We start with a minibinder of 90 residues, built from three helices, that has no settled position on its target: the modelling cannot place it with confidence. The target is a transposase family protein from Bacillales, and the chain used here may be just one domain of it. All the structures and outcomes that follow are predictions from a model, and none comes from an experiment.

Here is the target: MYKQFTTDLVHLPSFELGEIYKMNGVWEIQLIPRQQSFICPLCFQKSVNHARPKERVLKHLFIPTHGLIYVRVPVYRQRCDDCGISWSVEWPGIPQRGKVTNRFKEMVIQECKGNTFQSVSKKTGISPSTITHWFYQE

And here is the starting design: NREEDERIDREIKELGQNLGQAMKLVRKPGGLTEAARQKALRLLREALAAAQELLRRAEAQPEPDEQRIVNLKQMIRNLEILIREGEAAA

Here is the predicted structure of the unmutated complex.
Amino acid sequence: MYKQFTTDLVHLPSFELGEIYKMNGVWEIQLIPRQQSFICPLCFQKSVNHARPKERVLKHLFIPTHGLIYVRVPVYRQRCDDCGISWSVEWPGIPQRGKVTNRFKEMVIQECKGNTFQSVSKKTGISPSTITHWFYQE
Amino acid sequence: NREEDERIDREIKELGQNLGQAMKLVRKPGGLTEAARQKALRLLREALAAAQELLRRAEAQPEPDEQRIVNLKQMIRNLEILIREGEAAA
């Protein structure tokens, strides 16, 4: 019951929530993929792991009473020997690079519509130059 | 709707099977003849057009499947790379 509500609040559809940790004064939520075997995006044959899975830690939510909430996202590198391609598994809402989710970036942009970039930077830990870039890109 | 979602999934699978055949031509040991290279490029360009149409249909669904959209965008990027590489090899 609480797990389902929390899963809906986090809204990362490829994942179930694993452990929720308070680490160094911040909350991190472990993300567990609903699928752990993958298919080549060209031939649809089962792919193989190219390297050991790694993890990324990304900012995902800001809750005033709890501060920044992070998610711990698995990184799977895959290879298809038949097609000779390699790729990283992509998840909805998780950009390939950087340290924030798409939802967090959208929240930052919305905050800038009513606040200075400096005040949003202090709240979110995102540099003012990065905020400027995000706000004017669209 | 569910029926369109199922049609999209079937068409993606068929596209993948056709691409598997094209990729066998591209990955043959000893390289490609010019005729085989042109055939592979034609198949890749047709696949790219089909994948782009599938993406538009998938995005148009009332409740789009976000993972399907991510997967189609990845397929399109890979096809664009392969076509660019094939054209540069001439």

At each step, a script mutates the best design so far, which we call the reference, and we compare the two.

Our first step, L79M, is predicted to be neutral. In the binder's third helix, a branched leucine gives way to a more flexible methionine of similar size. Neither design has a dependable pose, so we have no contacts to compare, and the starting design remains the reference.

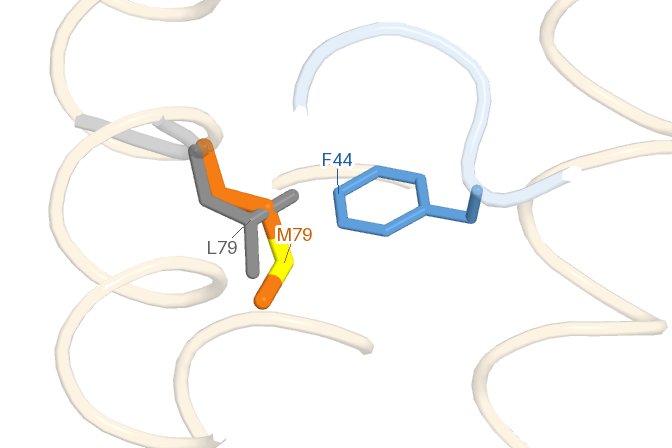
Binder mutation L79M, with the old side chain in gray, the new one in orange and the target's Phe44 in blue. The close-ups each come from a single predicted structure, whose polar contacts are dashed; the text follows the consensus of the predictions, so the two can differ.

Next comes I12Y+M75W, and computed binding goes down. Both mutations bring in large aromatic rings, one in the first helix and one in the third. The binder's placement stays uncertain, so we cannot tell whether either ring gets in the way. We keep neither.

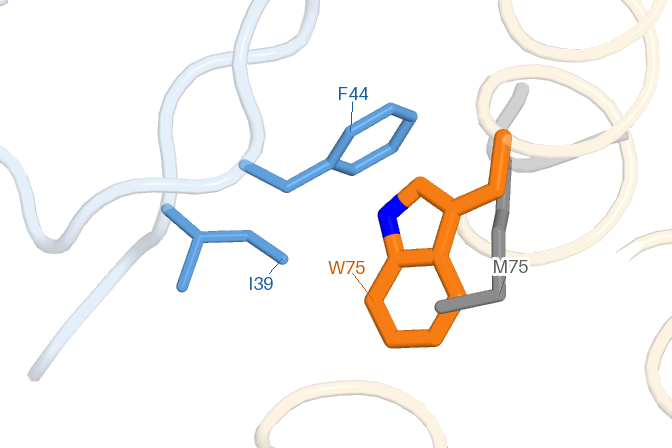
M75W with the target's Ile39 and Phe44, the two designs superimposed.

Step three, R77Y, is inferior by the score. It trades a long, positively charged side chain in the third helix for an uncharged aromatic one. Losing the charge may matter, but without a trustworthy pose that is only a guess.

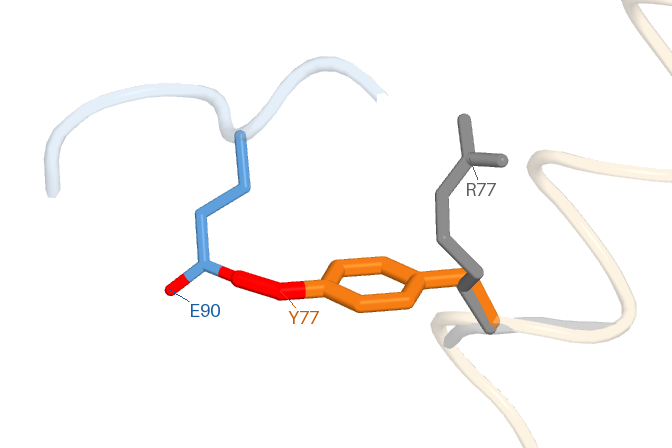
R77Y with the target's Glu90, the two designs superimposed.

With E66V, near the beginning of the third helix, the modelled interaction gets weaker. Valine removes a negative charge and generally suits a helix less well than glutamate does. Either could contribute, though we have no reliable contacts to check this against.

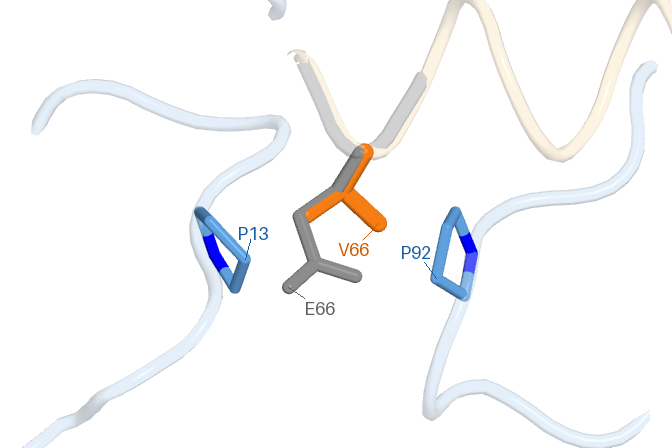
E66V in an overlay of the two designs, with the target's Pro13 and Pro92.

Step five, R77E, is predicted to be deleterious. This time the charge at binder position 77 is reversed, and the pose is still unresolved. Two quite different replacements have now fallen short of arginine, which suggests that its charge or its reach is useful.

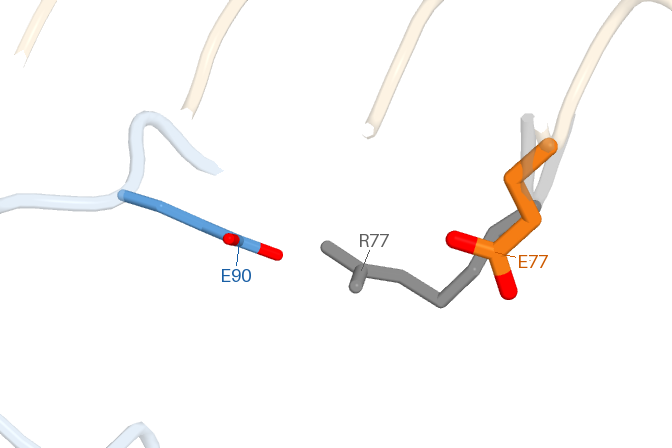
R77E shown with the target's Glu90.

Now take G16K+V70A: computed binding falls. The first helix gains a long, charged side chain where it had none, and the third loses some hydrophobic bulk. With neither design firmly placed, we cannot say which change is responsible.

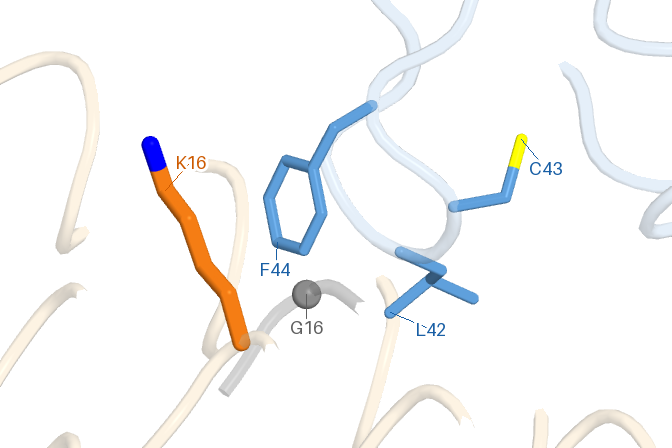
G16K shown with the target's Leu42, Cys43 and Phe44.

Step seven is Q67R, and it scores as inferior to the reference. A neutral amide early in the third helix becomes a larger, positive group. The modelling again finds no convincing arrangement of the two proteins, so the result goes unexplained.

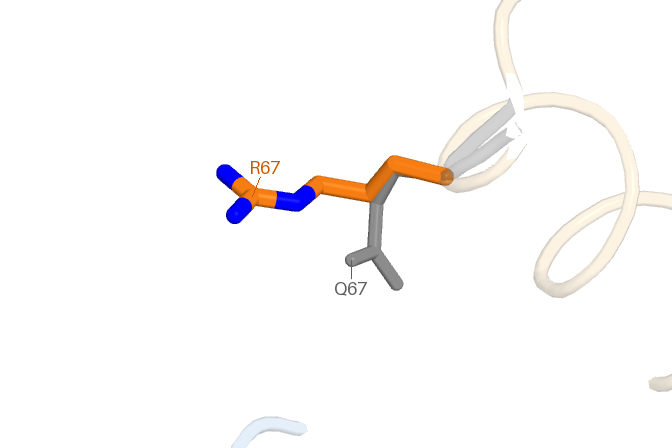
R67 and the glutamine it replaces in Q67R, superimposed, with no target residue near enough to draw.

Moving to the end of the first helix, R27Q leaves computed binding about where it was. Glutamine gives up arginine's charge but can still donate hydrogen bonds. That appears tolerable in a binder whose position is undetermined, and the reference stays as it is.

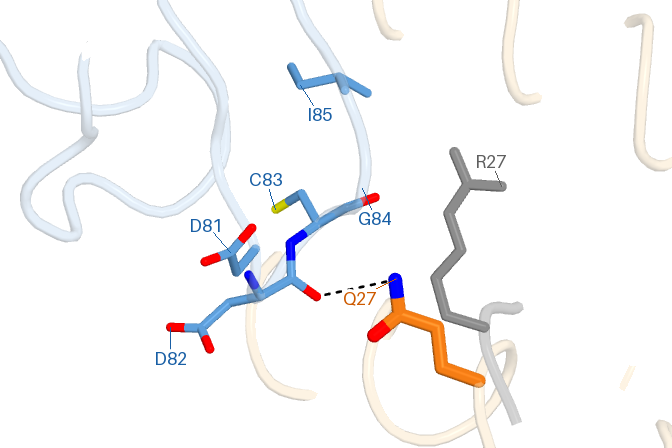
R27Q shown with the target's stretch from Asp81 to Ile85.

The pair R27G+Q67K is predicted to be deleterious. Glycine may loosen the end of the first helix, and lysine, like arginine before it, puts a positive charge at binder position 67. Both are plausible costs, but there is no secure pose to help us choose. We are still working from the starting design.

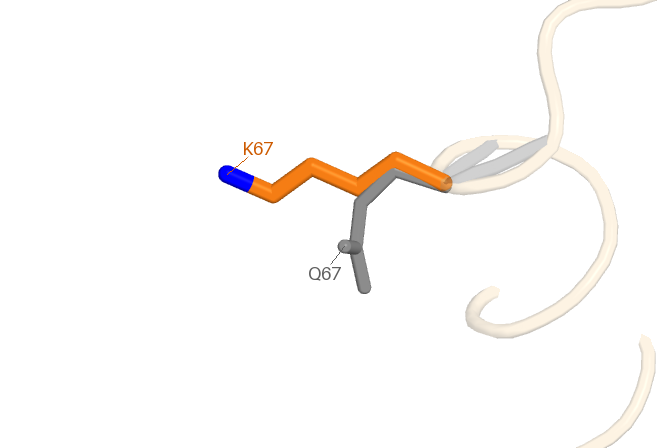
Q67K in an overlay of the two designs, with no target residue within drawing distance.

Step ten is E14R+N78V, and the modelled interaction gets stronger. We now have a pose we can read. In the third helix, the binder's new Val78 rests against the target's Leu42, while Arg14, in the first helix, finds no consistent partner on the target. Replacing a polar amide with a small hydrophobic side chain makes sense beside a leucine, so Val78 is the tempting explanation, although the two mutations are never tested apart. Both go into the new reference.

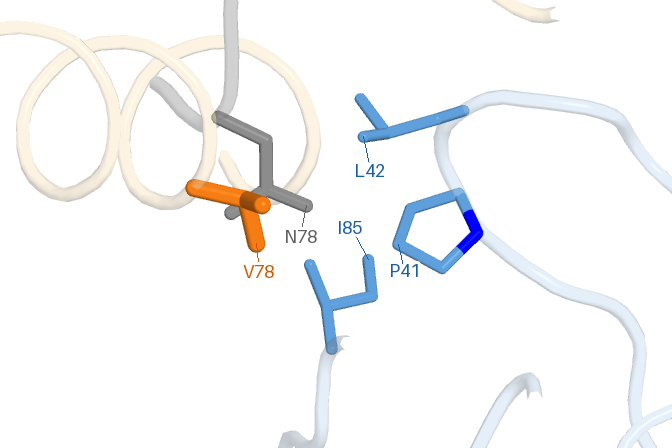
N78V shown with the target's Pro41, Leu42 and Ile85.

On that background, K13Y+N18E+K28R+P64K is predicted to be beneficial. In the binder's first helix, Tyr13 only grazes the target's Phe44, just as the lysine did. Position 18 in the same helix and loop positions 28 and 64 have no lasting contact with the target, before or after.

The contacts that change lie elsewhere. The binder's Gln67 gains a hydrogen bond to the backbone of the target's Glu90, and the binder's Leu82 loses its packing against the target's Ile85. The binder may be settling a little differently, but we cannot assign that to any one mutation. All four are carried forward.

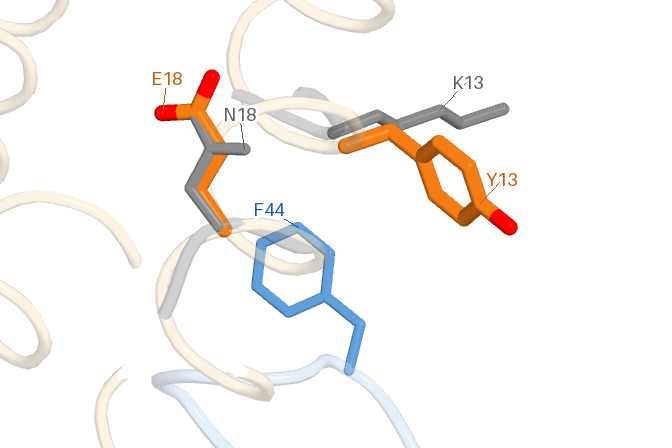
K13Y+N18E shown with the target's Phe44.

Step twelve is Y13V+L19F+Q74F+M75N, and computed binding drops sharply. Consider what these binder residues do in the reference. From the first helix, Tyr13 brushes the target's Phe44, and Leu19 lies against the target's Leu42. From the third, Met75 touches both of those target residues, while Gln74 fits against the target's Pro41, Trp87 and Glu90 and hydrogen-bonds to the backbone of its Ser88.

The variant can no longer be placed reliably. A phenylalanine side chain cannot make that hydrogen bond, and asparagine is a short, polar substitute for methionine on a hydrophobic patch. Either could be costly, but four simultaneous mutations leave the cause open.

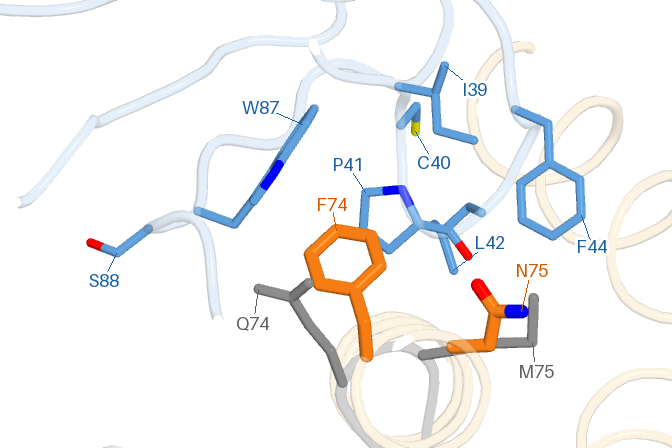
Q74F+M75N in an overlay of the two designs, with target residues including Pro41, Leu42, Phe44, Trp87 and Ser88.

With E66S+Q74A, both in the third helix, the modelled interaction becomes much weaker. In the reference, the binder's Glu66 leans on the target's Pro92, and its Gln74 reaches the backbone of the target's Ser88, in a strand. Both replacements are shorter, and the defined pose disappears. Lost packing and a lost hydrogen bond are a reasonable inference, though we cannot divide the effect between the positions.

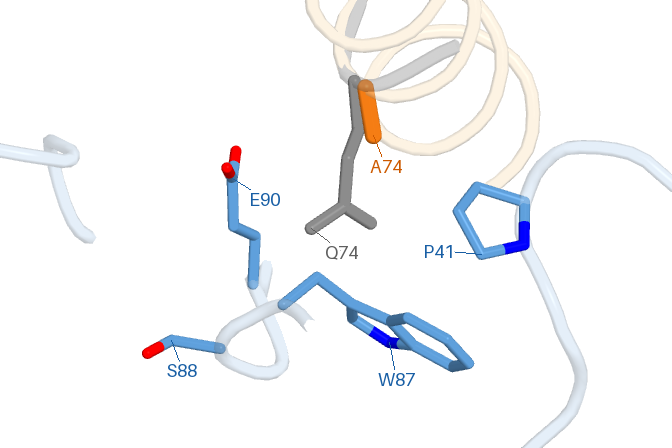
Q74A with the target's Pro41, Trp87, Ser88 and Glu90, the two designs superimposed.

Step fourteen, R27H+R77N, is far inferior by the score. The binder's Arg27 ordinarily hydrogen-bonds to the backbone of the target's Asp81 and lies along its Cys83 and Gly84, despite the like charge of the target's Arg79 nearby. The binder's Arg77 forms a salt bridge with the target's Glu90.

Neither histidine nor asparagine has arginine's reach, and the variant's position becomes uncertain. A need for that salt bridge would fit our earlier results with tyrosine and glutamate at position 77, although the change at position 27 may contribute too.

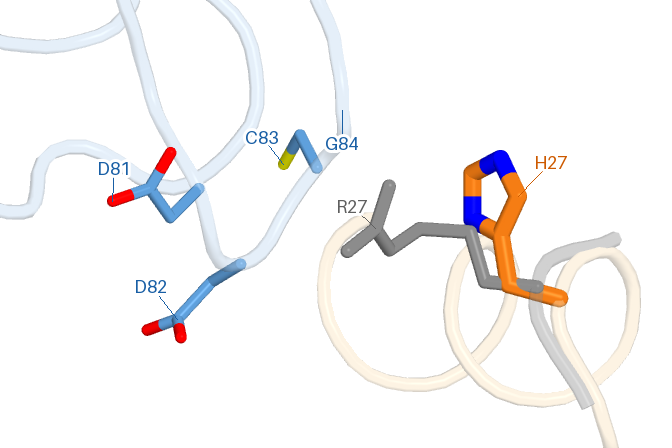
R27H shown with the target's Asp81, Asp82, Cys83 and Gly84.

Then we have Q67N+Q74Y, which is predicted to be strongly deleterious. The binder's Gln67 had been bonding to the backbone of the target's Glu90 and touching its Pro92, and asparagine may be too short to do the same. At binder position 74, tyrosine can form hydrogen bonds, but its shape is very different from glutamine's. No dependable pose remains. Every variant that replaces Gln74 fares much worse, which points to that residue, with the caution that it never changes alone. The design from step eleven is still our reference.

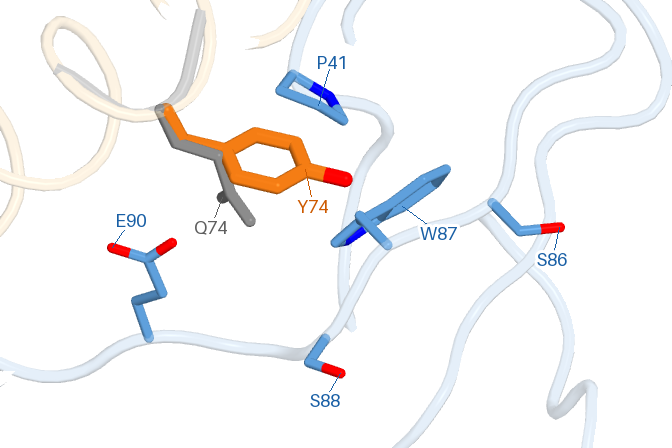
Q74Y in an overlay of the two designs, with the target's Pro41, Ser86, Trp87, Ser88 and Glu90.

Step sixteen is A47L, and computed binding goes up. This position is in the second helix, where neither alanine nor leucine keeps any contact with the target. Yet the interface shifts. The binder's Tyr13 now packs properly against the target's Phe44, and the binder's Gln17 gains hydrogen bonds to the target's Gln45 and to the backbone of its Cys43. In exchange, the binder's Met23, Gln74 and Met75 lose their packing against the target's Leu42, Pro41 and Phe44, respectively.

Here a single mutation earns the credit. Perhaps the larger side chain changes how the helices fit together, and with that, how the first helix meets the target. We keep Leu47.

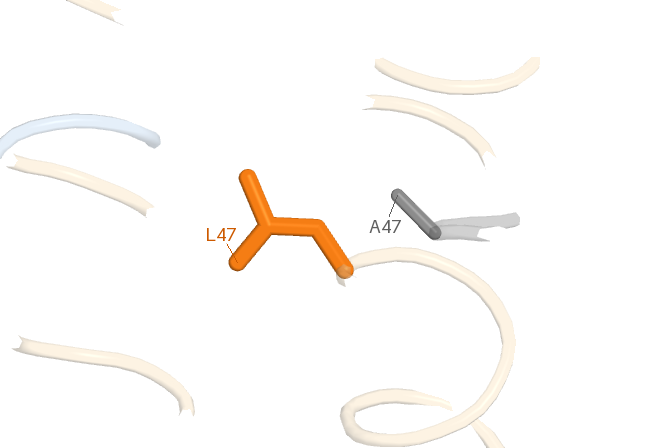
A47L, with no target residue close enough to be shown.

Next, L19F+L25R, both in the first helix, is superior by the score. Where the binder's Leu19 touched only the target's Leu42, Phe19 reaches both Leu42 and Cys83, so its ring spans two loop segments of the target. Binder position 25 has no persistent target contact as either leucine or arginine.

The broader hydrophobic contact is a plausible source of the gain, though Arg25 may help indirectly. Notice that L19F was also part of step twelve: a mutation in a losing combination can reappear in a winning one. Both mutations join the reference.

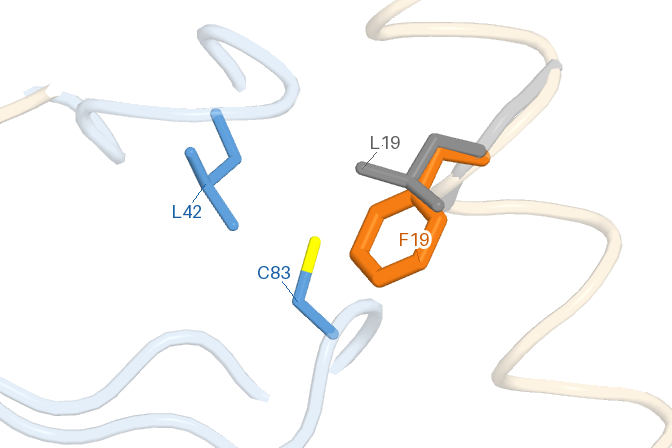
L19F shown with the target's Leu42 and Cys83.

Step eighteen, L44A, is predicted to be beneficial. This second-helix residue of the binder makes no stable contact with the target in either form, so the contacts do not explain the gain. A smaller side chain might ease the packing near the binder's Leu47, about one turn away, but that is conjecture. The mutation is kept.

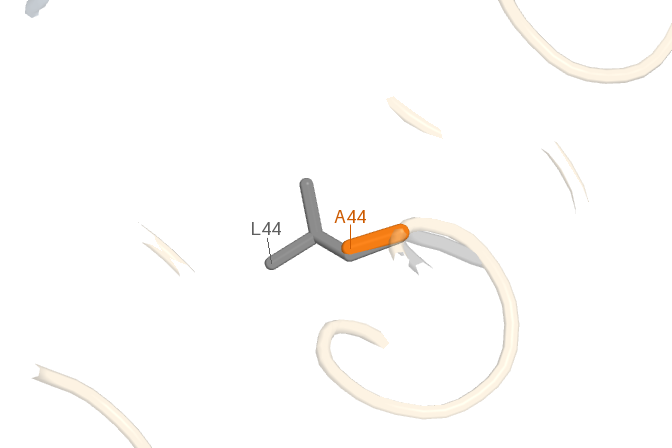
L44A, with no target residue near enough to appear.

That gives us the best design overall, which carries K13Y+E14R+N18E+L19F+L25R+K28R+L44A+A47L+P64K+N78V. It is far superior to the starting design by the score, and its interface is predicted with confidence.

Here is its sequence: NREEDERIDREIYRLGQEFGQAMKRVRRPGGLTEAARQKALRLARELLAAAQELLRRAEAQPEKDEQRIVNLKQMIRVLEILIREGEAAA

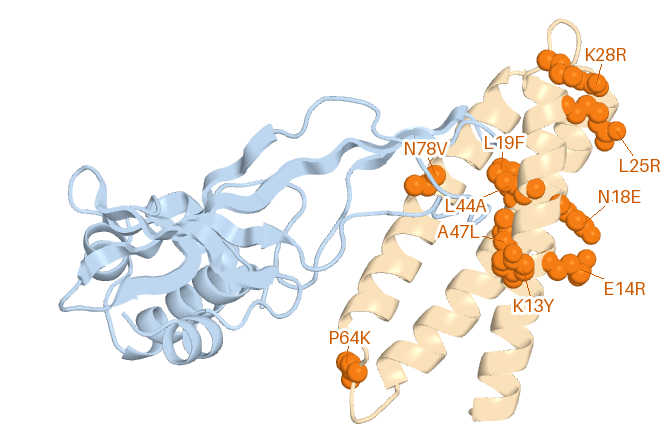
The whole final complex, with the target in pale blue, the binder in pale orange and the side chains that differ from the start as orange spheres.

So what does this target want from a binder? The predictions favor hydrophobic cover for its patch of Leu42, Phe44, Cys83 and Ile85, supplied by the binder's first and third helices. The binder's Phe19, Val78 and Leu79 gather around the target's Leu42, while the binder's Ile12 and Tyr13 meet the target's Phe44. The target's Cys83 is covered by the binder's Phe19 and Met23, and its Ile85 by the binder's Leu82.

Around that patch, the predictions favor long polar side chains, several of which reach the target's backbone. The binder's Gln17 bonds to the target's Cys43 backbone and Gln45, its Arg27 to the target's Asp81 backbone, and its Gln74 to the target's Ser88 backbone and Glu90. A positive Arg77 on the binder pairs with that same glutamate, and the binder's Glu66, Gln67 and Val70 sit against the target's Pro92. Behind the interface, the modelling prefers leucine at binder position 47 and, alongside it, alanine at 44.

As for what to avoid, the predictions argue against an aromatic or acidic residue at binder position 77, a positive charge at 67 and valine at 66. With less certainty, because those mutations came in combinations, they also argue against shortening Gln67, putting glycine or histidine at 27, or trading Gln74 for either a small side chain or an aromatic ring.